# Mutating an antibody Fv against aldehyde-activating protein

The target is aldehyde-activating protein, or possibly one domain of it: MIRCSHCQREFDRKGEDKSVAFISGSIMGDEYIESYFFCDNCGVYTVEIYHDRFMGEDEISVRGPLPKSEGDAKVNLIQQCPEPWDKKCRCEAHRSYFGGWLD

The starting Fv, with its heavy chain (HC) and light chain (LC) each numbered sequentially: VH: QVQLVQSGAEVKKPGSSVKVSCKASGGGFLGGAVHWVRQAPGQGLEWIGRIYPVYGETNYNQKFKGRATITADKSTSTAYMELSSLRSEDTAVYYCARRWTILLEIKEYWGQGTLVTVSS VL: QIQLTQSPSSLSASVGDRVTITCSASSSVLFVYWYQQKPGKAPKAWIYYINNLASGVPSRFSGSGSGTDYTLTISSLQPEDFATYYCQQEDDDPSTFGGGTKVEIK

Modelled complex:
Amino acid sequence: MIRCSHCQREFDRKGEDKSVAFISGSIMGDEYIESYFFCDNCGVYTVEIYHDRFMGEDEISVRGPLPKSEGDAKVNLIQQCPEPWDKKCRCEAHRSYFGGWLD
Amino acid sequence: QVQLVQSGAEVKKPGSSVKVSCKASGGGFLGGAVHWVRQAPGQGLEWIGRIYPVYGETNYNQKFKGRATITADKSTSTAYMELSSLRSEDTAVYYCARRWTILLEIKEYWGQGTLVTVSS
Amino acid sequence: QIQLTQSPSSLSASVGDRVTITCSASSSVLFVYWYQQKPGKAPKAWIYYINNLASGVPSRFSGSGSGTDYTLTISSLQPEDFATYYCQQEDDDPSTFGGGTKVEIK
């Protein structure tokens, strides 16, 4: 269950409130999946971060709120990736999104 | 690691134009906006505008609309700000800045600043 | 556009003092940021999203506020904290900065 980081409304992951984009990356041997949720009420983004830890339990955390303009730019960048689900993708979008952190 | 390196100081006459460059290194140029901010001597910070290099969208402070032009070159990871019809009150240090959000960390990088002096 | 009014414009304080800087917006904002700037240097991001310290910022700094009224607080002023502090909003274009607060040694 993910909530808007500003107004705390729940996102309906299966309907119109599902993430607008996500991207997976491998960083220091761990997988991170960042999923972007837009709240129509607040006009802000909330980001869910799934962290698949190599030697520990998986963690879910939330970042936000992000301004609409910042989140839109991130979503646009992710949409340029042909394989956003592939943590091993090394396309320009992946490298730009994760920067020098990407394995 | 992201770094922003700006072009060198310039001395300009009133009525002319200046174009300041801001080269990003360390990857991630497409990952957010490049903002331009200036600071006149002894004064505070003033936002000029921004560009999103990923799709070229620009937004300007109305004060500079018609005089400021912000562009980006993806192939060189360089943003530019051009200010035309210069006046003495445009004398300032011009900064580029970039916010990059990854994971739970927010990183913000500033160029070193470019002094533009406008004198008759 | 949203105007930010910082108060005070300057202050004089001693090492160890508690310092509070205020930032008042002309309309309600959410995305409030704080910067520290030392003479001759570019500004440094200091506090994001009202109350989140940037990497490397000492825990004696804190941010708070909501709506139109925001504060930056230094619980026990240190010599390296003498600088000018600016607030910024990014809720609406154009992004705007407060006028700055210069913190000087007494």

All structures and binding effects here are predicted rather than measured, and could be mistaken.

1. HC L103 rests against target I27 and Y32 and makes backbone hydrogen bonds to target E34 and R63, while LC L30 meets target H6 and P65. Can you tell whether HC L103→K + LC L30→W improves affinity? No, predicted affinity drops sharply, and the starting Fv remains the working design. The mutant cannot be placed reliably on the target, so its contacts offer no explanation. A charge in a hydrophobic spot or the bulk of tryptophan could be responsible.

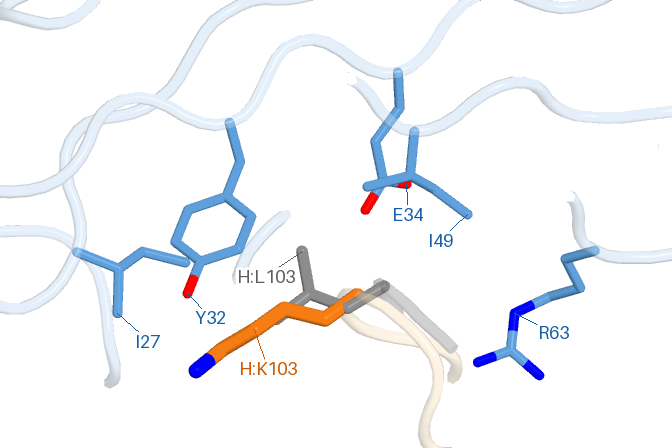
HC L103→K, with the old side chain in gray, the new one in orange, and target I27, Y32, E34, I49 and R63 in blue. Throughout, dashed lines are the polar contacts of just the one model drawn; the discussion ignores those that don't recur across predictions.

2. HC R99 only grazes target E70, as HC E105 does target W101. Suppose HC R99→Y + HC E105→I were present: would the Fv become a poorer binder? No, it is predicted to be a better one, and this mutant becomes the working design. HC I105 packs against target W101, while HC Y99 still only grazes target E70. HC Y52 gains packing and a hydrogen bond with target E70, and HC V54 reaches target A73. Isoleucine plausibly suits an indole ring better than glutamate does, though either mutation could supply the gain.

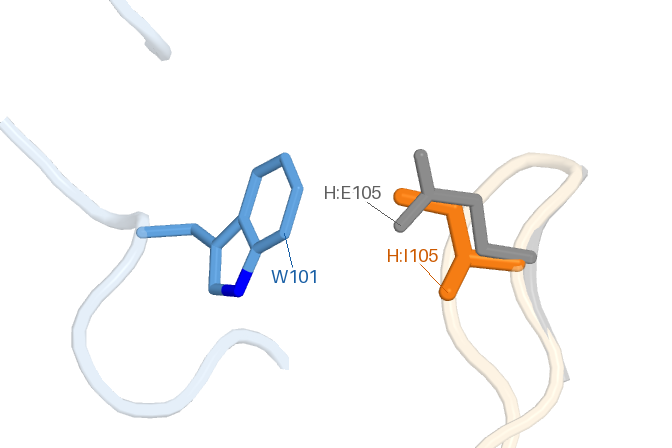
HC E105→I beside target W101.

3. HC L104 lightly brushes target I49, S61 and R63. Is HC L104→N likely to harm binding? No, it is predicted to be neutral, and the working design keeps leucine. The asparagine hydrogen-bonds to target S61, and HC W100 settles against target W101. These gains may simply offset the cost of taking an amide out of water.

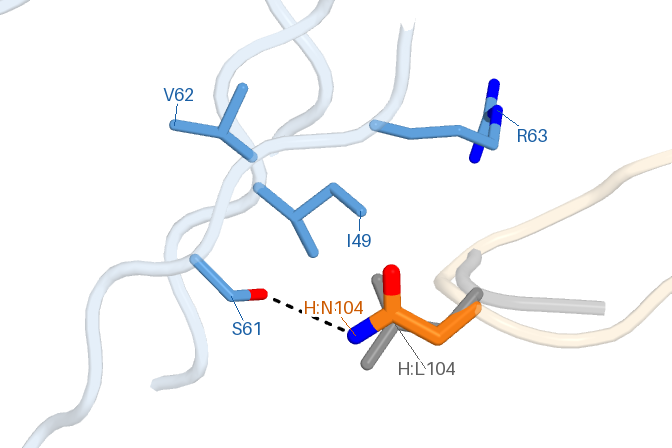
HC L104→N with target I49, S61, V62 and R63.

4. HC I102 lies against target F98. For binding, is HC I102→L an upgrade or a downgrade? It is a predicted upgrade and joins the working design. Leucine touches target Y97, F98 and W101, and HC W100 also gains contact with target W101. The two isomers are similarly hydrophobic, so shape is the likely reason: branching farther from the backbone seems to fit this aromatic cluster better.

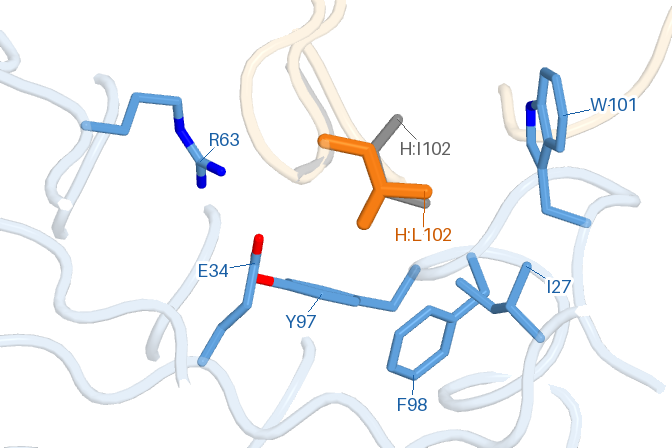
HC I102→L among target I27, E34, R63, Y97, F98 and W101.

5. HC L102 now nestles among target Y97, F98 and W101, and LC L30 touches target H6. Would HC L102→N + LC L30→Q strengthen the grip? No, the modelled grip weakens greatly, and both mutations are dropped. HC N102 leaves the aromatics and merely skims target E34, while HC T101 loses contacts with target R63 and K74. LC Q30 stays against target H6 and adds a hydrogen bond to it, which makes the lost HC packing the likelier, though unproven, cause.

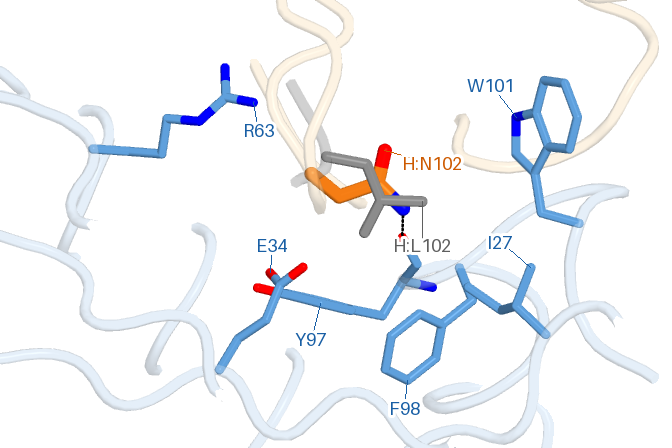
HC L102→N with target E34, Y97, F98 and W101.

6. Given that HC L102 contacts the rings of target Y97, F98 and W101, could you say whether HC L102→Y improves affinity? No, computed affinity falls steeply, so leucine stays. Tyrosine keeps target F98 and W101 but trades target Y97 for I27. HC L103 loses its backbone hydrogen bond to target E34, and HC T101 slips off target R63. The larger side chain probably displaces its neighbors in the loop.

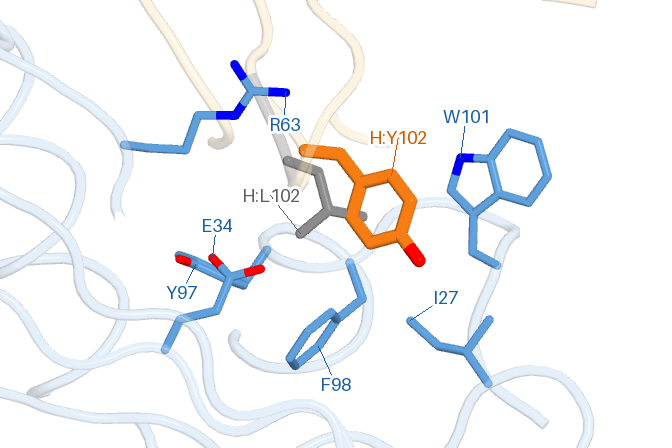
HC L102→Y near target I27, E34, Y97, F98 and W101.

7. HC W100 leans on target W101, while HC L103 touches target Y32 and bonds through its backbone to target E34 and R63. With HC W100→H + HC L103→F present, would the Fv be a poorer binder? Yes, a much poorer one by prediction, and neither mutation is kept. Histidine finds no lasting contact. Phenylalanine presses against target I27, Y32, E34 and F98, but the backbone hydrogen bonds disappear. Broader packing apparently cannot repay the loss of those bonds, the tryptophan, or both.

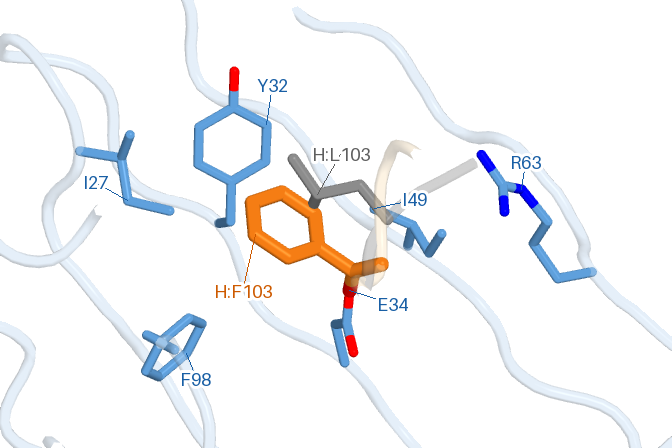
HC L103→F amid target I27, Y32, E34, R63 and F98.

8. HC K107 has no stable contact with the target. Is HC K107→Q likely to be harmful? No, the expected effect is neutral, and lysine is retained. Glutamine just reaches target W101. Elsewhere, HC L30 shifts from target L77 and S96 to E92, and target K74 loses its hydrogen bond with HC G31 but gains packing from HC W100. The gains and losses appear to cancel.

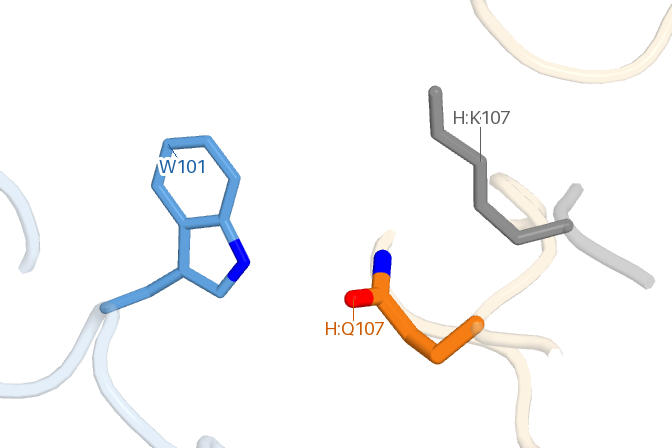
HC K107→Q and target W101.

9. HC Y52 covers target S69, E70 and A73, hydrogen-bonding to that serine and the glutamate's backbone, and HC L102 sits against target Y97, F98 and W101. Is HC Y52→S + HC L102→M an upgrade or a downgrade? It is a large predicted downgrade, leaving the working design unchanged. Serine makes no steady contact, and methionine holds only target W101. Both patches thin out, so both mutations may contribute.

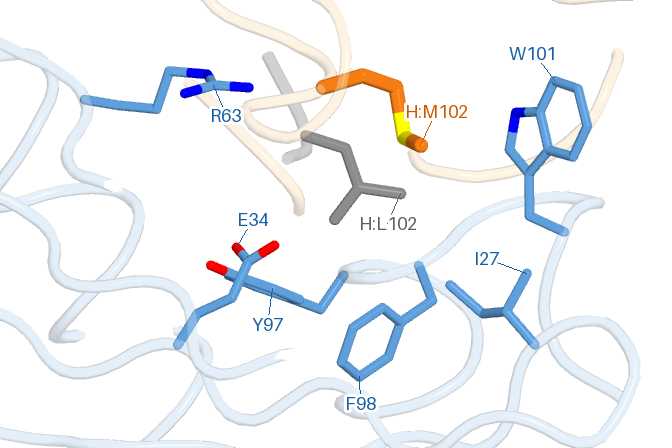
HC L102→M alongside target Y97, F98 and W101.

10. HC L102 contacts target Y97, F98 and W101, while HC L103 meets target Y32 and forms backbone hydrogen bonds to target E34 and R63. Would HC L102→Y + HC L103→D tighten the hold on the target? No, the computed hold is far weaker, and both leucines remain. Tyrosine hydrogen-bonds to target E34 and aspartate forms a salt bridge with target R63, but the backbone bonds vanish and HC L104 leaves target I49 and S61. The new polar pairs probably cannot compensate for a disturbed loop. Since the tyrosine alone already fares badly, the aspartate's share is unclear.

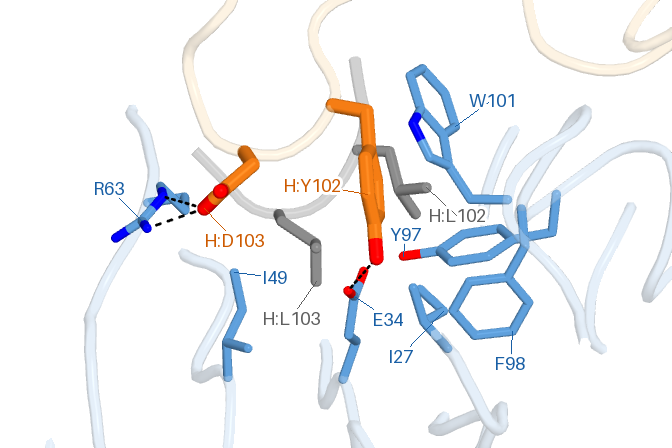
HC L102→Y + HC L103→D with target I27, E34, I49, R63, Y97, F98 and W101.

11. HC Y52 lies across target S69, E70 and A73, with hydrogen bonds to the serine and glutamate, and LC Y49 rests on target P65. Can you judge whether HC Y52→W + LC Y49→H raises affinity? No, predicted affinity drops, and the mutant is set aside. Both new rings keep the old packing partners, but HC W52 lacks the hydrogen bonds. This suggests that the HC tyrosine's hydroxyl matters, although the LC mutation may also carry a cost.

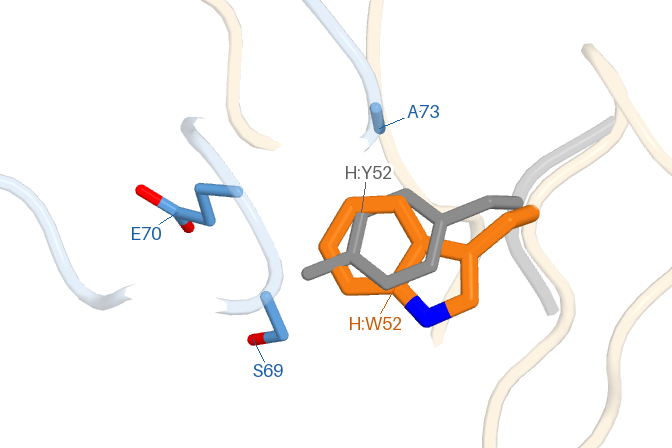
HC Y52→W next to target S69, E70 and A73.

12. Suppose HC L102→Q + LC Y49→L replaced the leucine on target Y97, F98 and W101 and the tyrosine on target P65. Would this make a poorer binder? Yes, it is modelled as poorer and is not carried forward. Glutamine only brushes target E34 and Y97, and LC L49 only skims target G64 and P65. Looser packing at both sites probably outweighs the contacts HC L103 and L104 gain with target I27 and R63.

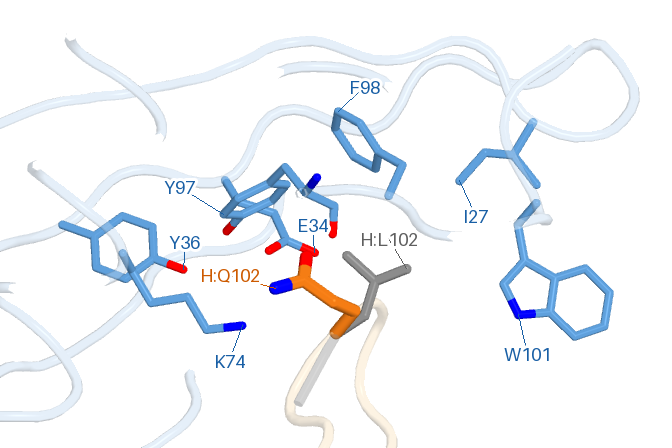
HC L102→Q among target E34, Y36, K74, Y97, F98 and W101.

13. LC F31 spans target V44, P65, L66 and P67. Is LC F31→V likely to hurt binding? Yes, it is predicted to be harmful, so phenylalanine stays. Valine makes only glancing contact with target V44, P65 and P67, although LC L30 picks up target C42. Valine is hydrophobic but seems too small to cover this patch.

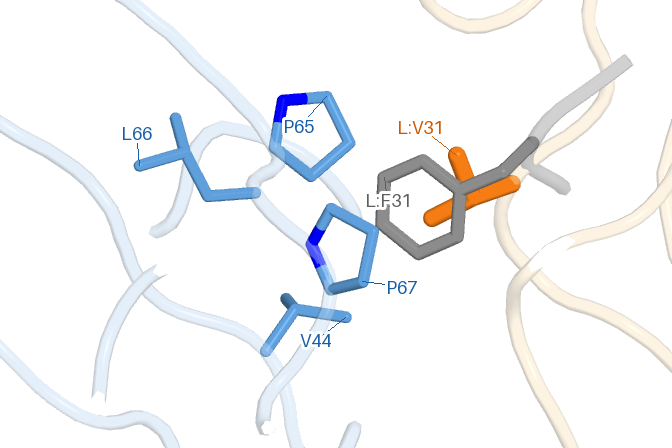
LC F31→V with target V44, P65, L66 and P67.

14. HC A33 makes no consistent target contact, and HC Y55 lies on target A73 and N76. Is HC A33→S + HC Y55→N an upgrade or a downgrade for binding? It is a computed upgrade, and both mutations enter the working design. Serine likewise has no steady contact, asparagine scarcely reaches target N76, and HC V54 loses a backbone hydrogen bond to target Q80. The contacts do not explain the gain, and neither mutation can be credited alone.

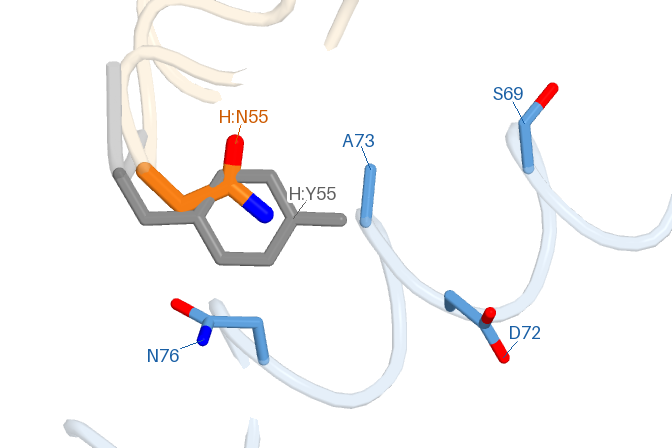
HC Y55→N near target S69, D72, A73 and N76.

15. HC G31 hydrogen-bonds through its backbone to target K74. Would HC G31→R strengthen the grip? No, the predicted grip is far weaker, and glycine is kept. Arginine reaches target Y97, but the hydrogen bond is lost. Glycine may permit a close backbone approach that a long side chain prevents, and a positive charge near target K74 could add repulsion.

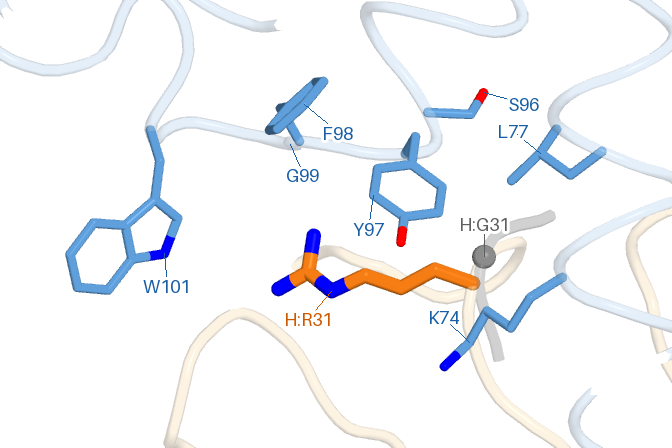
HC G31→R with target K74, L77, S96, Y97 and F98.

The best design overall carries HC A33→S + HC Y55→N + HC R99→Y + HC I102→L + HC E105→I. It is predicted to bind far better than the starting Fv, with a confidently modelled interface.

Its sequence is: VH: QVQLVQSGAEVKKPGSSVKVSCKASGGGFLGGSVHWVRQAPGQGLEWIGRIYPVNGETNYNQKFKGRATITADKSTSTAYMELSSLRSEDTAVYYCARYWTLLLIIKEYWGQGTLVTVSS VL: QIQLTQSPSSLSASVGDRVTITCSASSSVLFVYWYQQKPGKAPKAWIYYINNLASGVPSRFSGSGSGTDYTLTISSLQPEDFATYYCQQEDDDPSTFGGGTKVEIK

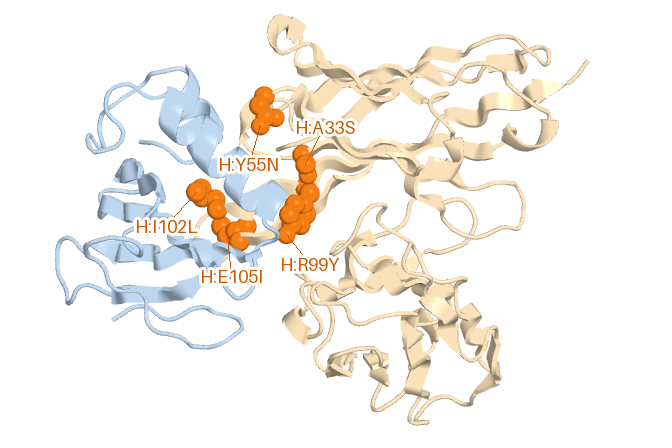
The final complex, with the target in pale blue, the binder in pale orange, and side chains that differ from the start as orange spheres.

Against this target, the predictions favor a closely fitted, largely hydrophobic CDR-H3. Leucine at HC 102 suits target Y97, F98 and W101 better than isoleucine or tyrosine does, and HC W100 and I105 add packing on target W101. HC T101 and L103 supply backbone hydrogen bonds, the former to target K74 and the latter to target E34 and R63. Around that loop, the favored residues are glycine at HC 31, a hydrogen-bonding tyrosine at HC 52, and phenylalanine at LC 31 over target V44 and P65 to P67. HC 104 tolerates asparagine, HC 107 tolerates glutamine, and HC 55 needs no ring, at least alongside HC S33.

The predictions argue against tyrosine's bulk at HC 102, arginine at HC 31 and a small side chain at LC 31. On the weaker evidence of paired mutations, they also discourage amides or methionine at HC 102 and replacing HC Y52 or L103. Extra packing or a new salt bridge is not expected to pay if it costs the backbone hydrogen bonds that seat CDR-H3.